# Minibinder design against a *Mycolicibacterium pulveris* protein

The target is the haemophore haem-binding domain-containing protein of *Mycolicibacterium pulveris*.

Target sequence: MSTALGSVSTATGDYLSTHSEANDVITNAGAMPTGEGENAIRAYFVAHPQEWADLQAIAQPLRTLREQCDVDVAPAQIARLFDAMAS

Starting binder: SSKEKKKRFIRFAKEQLASLKEIFKRIAKGVPSEIAEELFNEQKEEFEEFVIKLLKSDLSEDEKKRKLRGMFGALILELIMKLSEIEDELNS

A model of the two together, with the target as the first chain:
Amino acid sequence: MSTALGSVSTATGDYLSTHSEANDVITNAGAMPTGEGENAIRAYFVAHPQEWADLQAIAQPLRTLREQCDVDVAPAQIARLFDAMAS
Amino acid sequence: SSKEKKKRFIRFAKEQLASLKEIFKRIAKGVPSEIAEELFNEQKEEFEEFVIKLLKSDLSEDEKKRKLRGMFGALILELIMKLSEIEDELNS
């Protein structure tokens, strides 16, 4: 499995930033047991098929291409930079 | 001030990341710790990199928060889907 799915998550995040009802369902599902959360997400998108189609259209090309370039900054260095900017 | 706005946004981002970690712990209970740790570190790195991109952007503070909340939702969705796949493989 590729460790570099950042471009897919970014595109999905932009979509959800303008579709708050879907985003609320997804984030609330995170507080549920995995099976219940998945079911809540499925129920929402069964009721909103266009939004599901939109998300699939965003993700499908990027998933098949997979980001192949590693980030130039190691994970620990990124975490240190993030913490330093907060202090 | 601009410096104070950046500090407030970073503090908000740290709160979101802490929430992501707690959600991850709840969702990943049945997953071996090494697999769970690797998955969360990937999510954490992606989230932190996105925060840095937002700090460098010309977006308003409201737009930055909105986009970060969207990224939070995207990462939650990805976690739920990936952990469902891993649990299925472990049970097969």

Every structure and binding effect described here is predicted by computation, not measured.

## Mutant 1

Phe50Val with Ile76His underperforms the starting design in silico. Binder Ile76 lies against target Ile26, while Phe50 only grazes target Thr10. The mutant cannot be placed reliably, perhaps because a polar imidazole suits Ile26 poorly, though either change could be responsible.

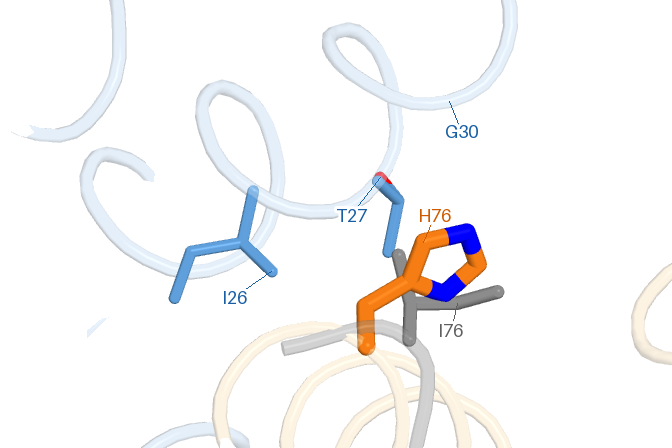
Ile76His near target Ile26, Thr27 and Gly30, with the old side chain gray, the new one orange and target residues blue. These views use one predicted model apiece and draw its polar contacts as dashes; only those that persist from model to model count as bonds in the text.

## Mutant 2

Phe72Gln plus Ile76Ser is inferior by the score. The original side chains cover target Thr27 and Ile26, respectively; their smaller, polar replacements hardly reach them. Binder Leu77 also loses target Ile41, and binder Ile80 loses target Ala29, suggesting that the whole nonpolar patch loosens.

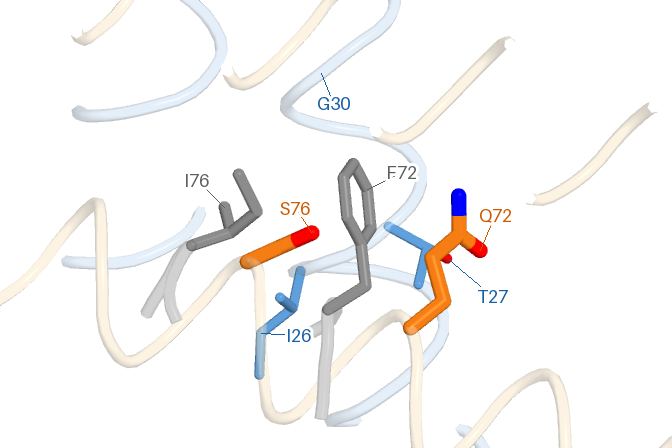
Ile76Ser and Phe72Gln beside target Ile26, Thr27 and Gly30.

## Mutant 3

Lys67Ser and Glu78Phe together underperform badly in silico. Binder Lys67 forms a salt bridge with target Asp14, and Glu78 hydrogen-bonds to target Ser9. Serine has no charge and phenylalanine no polar group to replace these, and no dependable binding mode emerges.

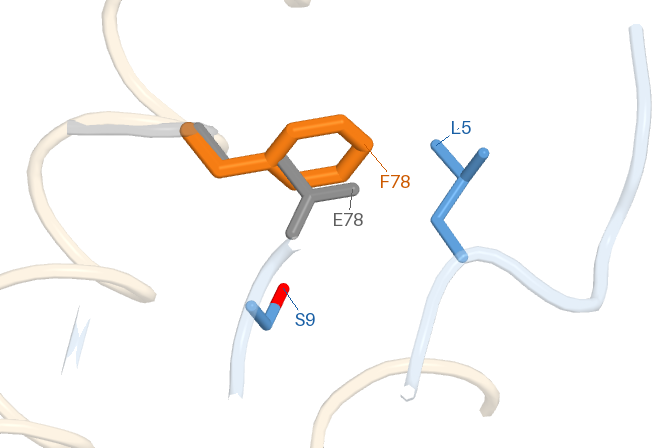
Glu78Phe, overlaid on the earlier pose, near target Leu5 and Ser9.

## Mutant 4

With Lys7Phe and Lys82Leu, the score is essentially unchanged. Binder position 7 gives up a glancing contact with target Ser87, position 82 gains one with target Leu81, and the binder repositions. Neither new hydrophobic group finds much to cover.

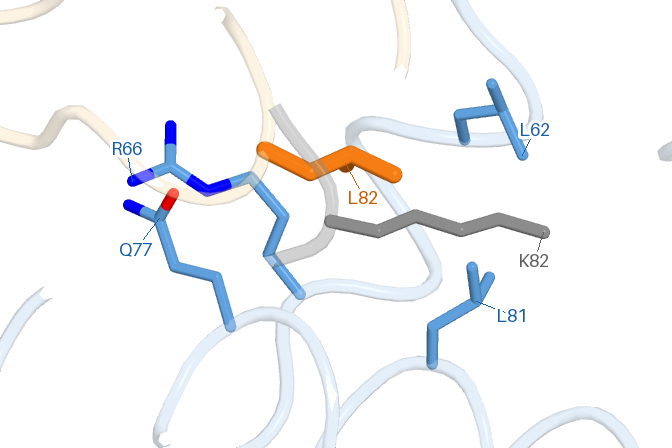
Lys82Leu near target Gln77 and Leu81, with the old binder overlaid on the new pose.

## Mutant 5

Lys14Arg with Ile27Val ties the incumbent in silico. The binder moves, and Arg14 keeps neither lysine's salt bridge to target Asp83 nor its packing against target Phe82 and Ala86. Binder Val27 brushes only target Thr34, where isoleucine also skimmed Gly30 and Met32. The helix 1 salt bridge appears dispensable.

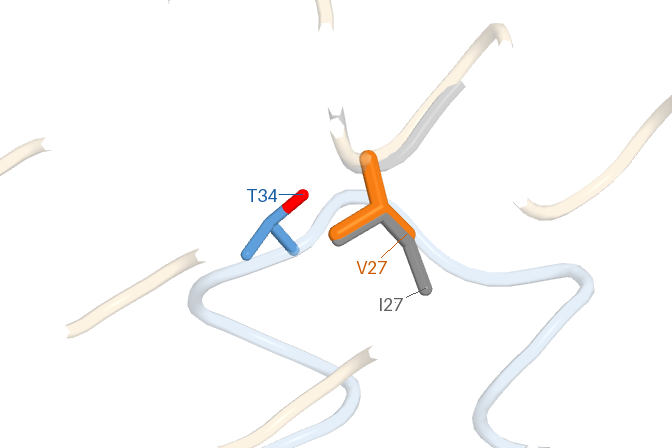
Ile27Val near target Thr34, with the old binder overlaid on the new pose.

## Mutant 6

Ile76Thr with Glu87Lys outperforms the incumbent in silico, and both changes carry forward. Binder Thr76 still rests against target Ile26, plausibly because it keeps the β-branch and methyl group that serine lacks. Position 87 reverses charge but remains at the fringe of target Thr34. These similar contacts do not explain the gain.

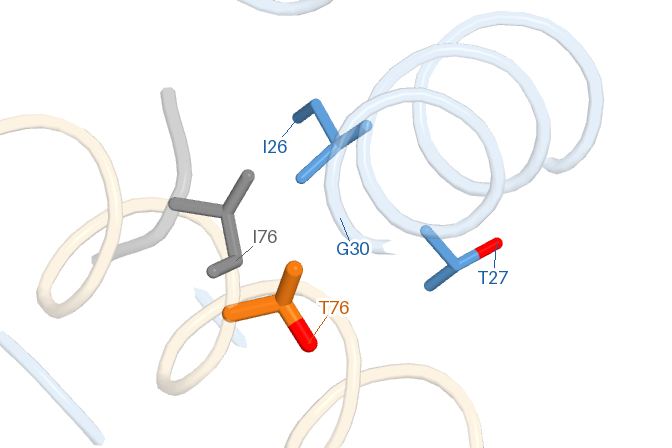
Ile76Thr beside target Ile26, Thr27 and Gly30.

## Mutant 7

The combination of Arg26Tyr, Met81His and Lys87Arg is far inferior by the score. In the incumbent, binder Arg26 leans on target Ala31, Met81 nestles against target Gln77, Ile78 and Leu81, and Lys87 skims target Thr34. The mutant's placement is uncertain. Swapping flexible methionine for a polar ring beside aliphatic residues is one plausible cause.

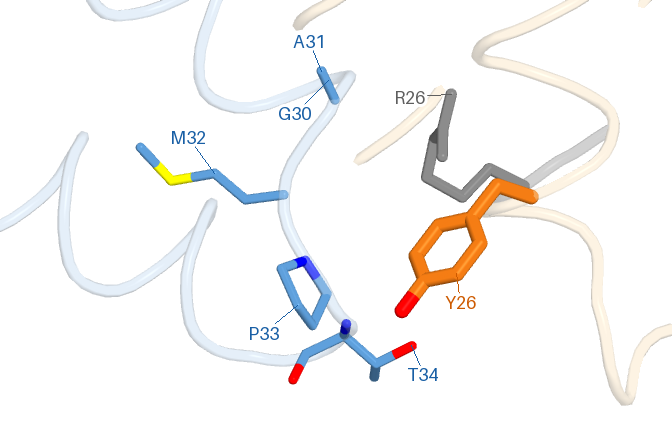
Arg26Tyr, overlaid on the earlier pose, near target Gly30, Ala31 and Met32.

## Mutant 8

Arg26Asn plus Ile80Phe proves superior by the score and becomes the incumbent. Binder Asn26 trades arginine's contact with target Ala31 for hydrogen bonds to the backbone of target Gly30 and Met32. Phe80 keeps isoleucine's contacts with target Ala29, Glu38 and Ile41 and extends over Gly30 and Gly37, where the absence of side chains leaves room for a ring.

Binder Ser84 loses its hydrogen bond to target Glu38. The new contacts apparently outweigh that loss, although the two changes share the credit.

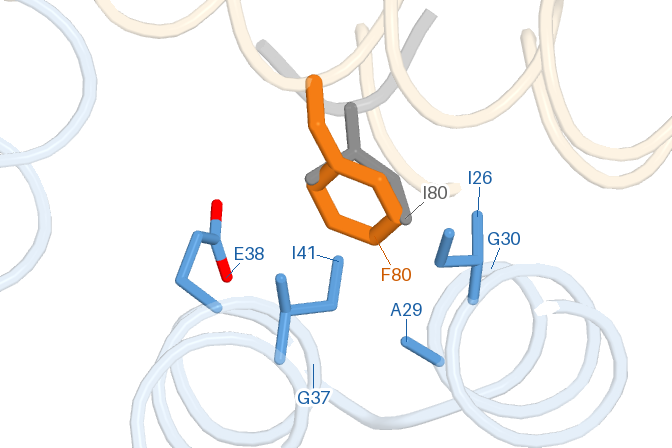
Ile80Phe among target Ala29, Gly30, Gly37, Glu38 and Ile41.

## Mutant 9

Gly70Met, Phe72Gln and Glu85Leu underperform by a wide margin in silico. Binder Gly70 faces target Gly13, Leu16, Ser17 and Asn23, touching them lightly, so methionine may simply not fit. The changes also remove the binder's ring from target Thr27 and its Glu85 hydrogen bond to target Gln77. No credible complex results.

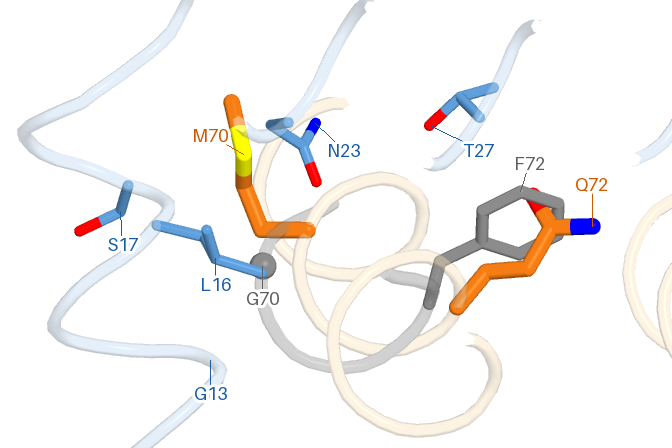
Gly70Met and Phe72Gln near target Gly13, Leu16, Ser17, Asn23 and Thr27.

## Mutant 10

The mutant carrying Gly70Leu, Phe72Leu and Glu85Lys is much inferior by the score. Its docking is again unresolved, even though binder position 72, opposite target Thr27, stays hydrophobic. Crowding at binder position 70 would explain both this mutant and the previous one, but both also replace Phe72 and Glu85.

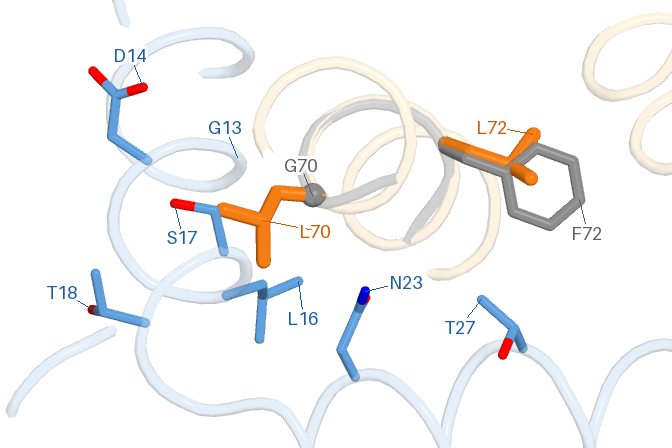
Gly70Leu and Phe72Leu, overlaid on the earlier pose, near target Gly13, Leu16, Ser17 and Thr27.

## Mutant 11

In silico, Ile52Glu, Leu83Val and Glu89Ile together outperform the incumbent, and all three are kept. None of these binder positions holds a persistent target contact before or after; Ile52 met target Leu81 in the starting design but no longer does in the incumbent. The contacts leave this gain unexplained.

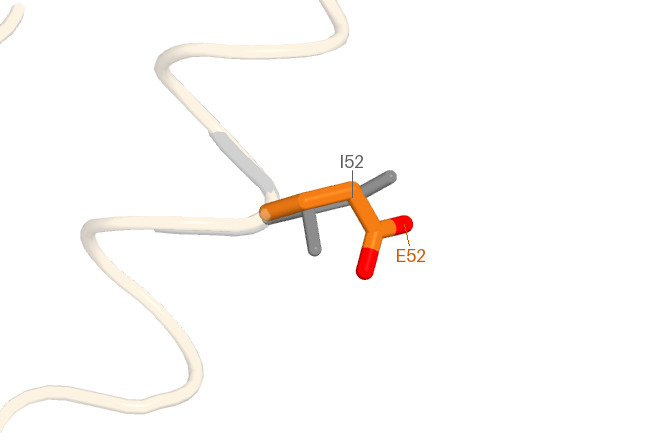
Ile52Glu, with the old binder overlaid on the new pose and no target residue close enough to draw.

## Mutant 12

Lys67Ser, Glu78Thr and Phe80Val make a greatly inferior design by the score. Binder Ser67 merely brushes target Ser17, forfeiting the salt bridge to target Asp14. Thr78 loses target Ser9, and Val80 retains only faint contact with target Glu38 and Ile41. The binder shifts, and its Arg66 loses a hydrogen bond to target Ser17. Shortening several interface side chains at once probably leaves too little to hold it.

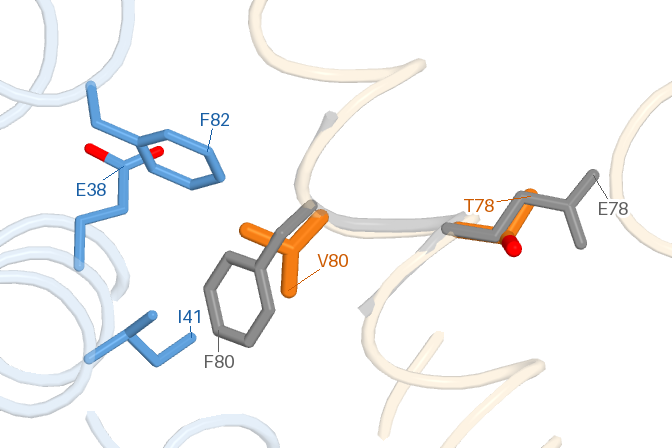
Phe80Val and Glu78Thr with target Glu38, Ile41 and Phe82, the old binder overlaid on the new pose.

## Mutant 13

Glu46Asp with Glu78Lys is level with the incumbent by the score. Binder position 46 stays marginal to target Ser9, while Lys78 replaces the hydrogen bond to that serine with light contacts to target Leu5 and Ser9. Binder Arg66 also loses its bond to the target Ser17 backbone. Neither bond looks essential, which casts more suspicion on Lys67Ser in mutants 3 and 12.

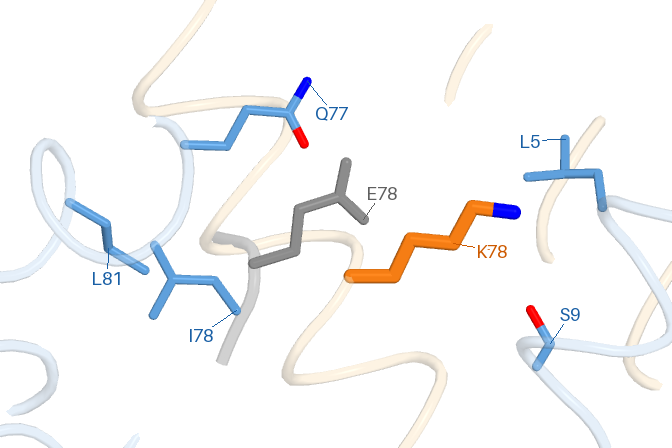
Glu78Lys near target Leu5, Ser9 and Ile78.

## Mutant 14

Ala74Leu plus Glu85Phe underperforms severely in silico. Binder Ala74 sits snugly against target Thr12, whereas Glu85 has no lasting contact in this incumbent. The mutant finds no well-defined position, most likely because leucine overfills the alanine's space, though Phe85 may contribute.

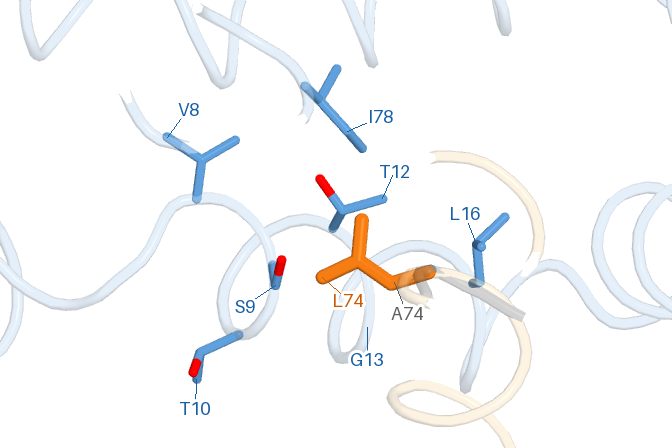
Ala74Leu, overlaid on the earlier pose, near target Ser9, Thr12, Gly13 and Leu16.

## Mutant 15

By the score, Phe50Val with Phe80Gln is inferior. Binder Gln80 retains target Glu38 but gives up Ala29, Gly30, Gly37 and Ile41, a surface that seems better suited to a broad nonpolar ring. Val50 loses a slight contact with target Thr10; since mutant 1 shares that change, it may carry its own cost.

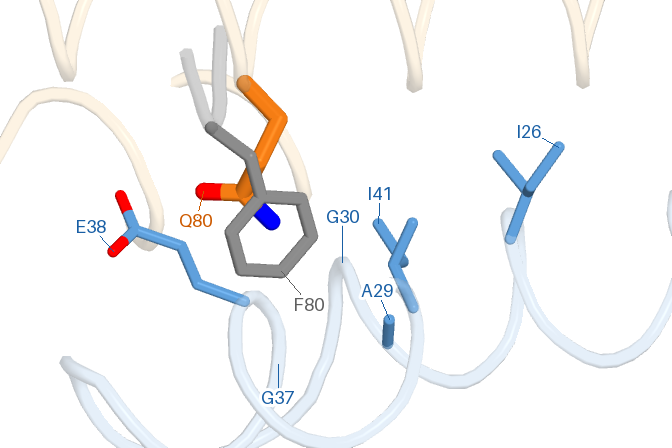
Phe80Gln facing target Ala29, Gly30, Gly37, Glu38 and Ile41.

## Mutant 16

Ile27Met and Met71Phe together underperform in silico. Binder Phe71 adds target Thr10 to methionine's contact with target Ser9. However, Met27 only skims target Gly30, where isoleucine now sits firmly, and binder Arg66 loses its bond to the target Ser17 backbone. The ring's extra reach evidently does not compensate.

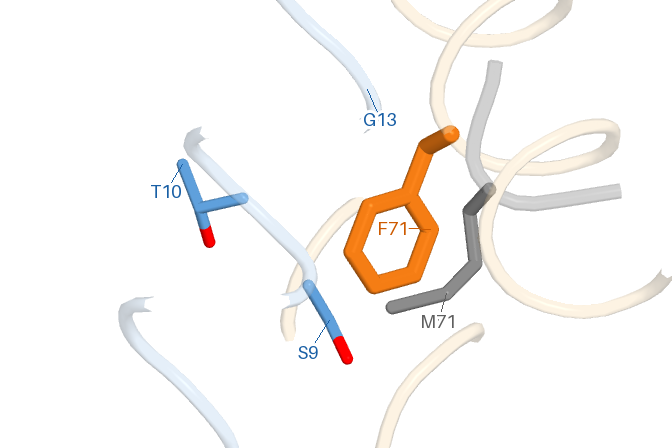
Met71Phe beside target Ser9, Thr10 and Gly13.

## Mutant 17

Glu46Leu, Met71Phe and Thr76Ile leave performance in silico about the same, so the incumbent stays. Binder Leu46 grazes target Gly6 instead of Ser9, and Phe71 again spans target Ser9 and Thr10. Ile76 adds target Thr27 to Ile26, and binder Met81 gains target Ile78. The added contacts bring no net benefit, but Phe71 is tolerated here, hinting that Ile27Met was the liability in mutant 16.

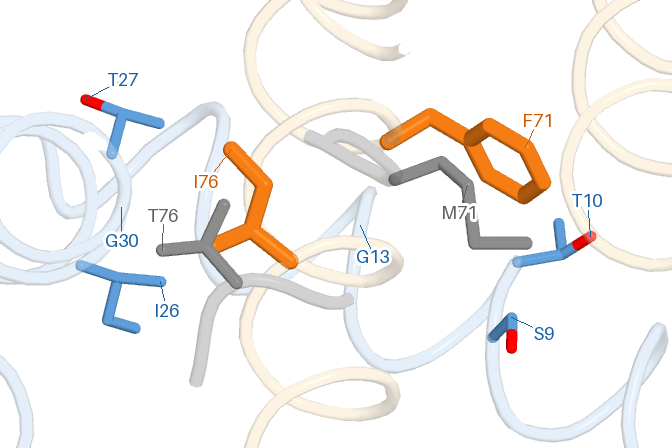
Met71Phe and Thr76Ile near target Ser9, Thr10, Ile26 and Thr27.

## The final design

The best design is mutant 11, which far outperforms the start in silico and has a confidently predicted interface. It carries Arg26Asn, Ile52Glu, Ile76Thr, Ile80Phe, Leu83Val, Glu87Lys and Glu89Ile.

Final binder: SSKEKKKRFIRFAKEQLASLKEIFKNIAKGVPSEIAEELFNEQKEEFEEFVEKLLKSDLSEDEKKRKLRGMFGALTLELFMKVSEIKDILNS

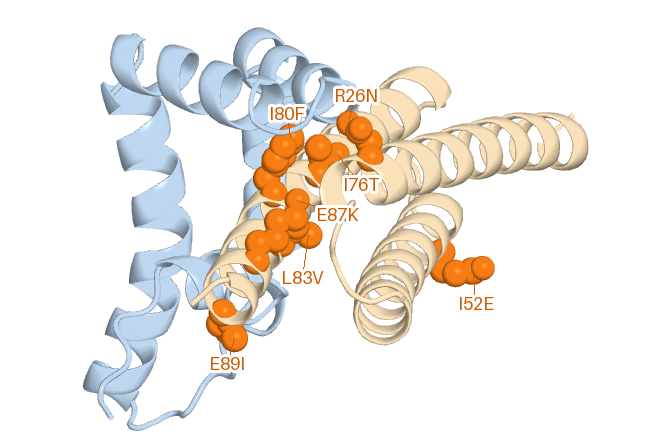
The final complex, with the target pale blue, the binder pale orange and side chains that differ from the start as orange spheres.

## What this target wants

The predictions favor an interface carried by binder helix 3, though every change was tested in combination. They favor an aromatic ring at position 80 over target Ala29, Gly30, Gly37, Glu38 and Ile41. Nearby, Phe72 covers target Thr27, while Leu77 and a β-branched threonine or isoleucine at 76 meet target Ile26. Binder Met71 and Met81 lie against target Ser9 and Leu81, respectively.

Among polar contacts, binder Lys67 opposite target Asp14 looks most worth keeping, with Arg66 at target Ser17 and the Arg69 backbone at target Asn23. From helix 1, binder Asn26 hydrogen-bonds to the backbone of target Gly30 and Met32, while Ile23 and Ile27 cover that glycine.

The predictions disfavor designs that enlarge binder Gly70 or Ala74, remove the charge at 67, put serine or histidine at 76, or replace the rings at 50, 72 or 80.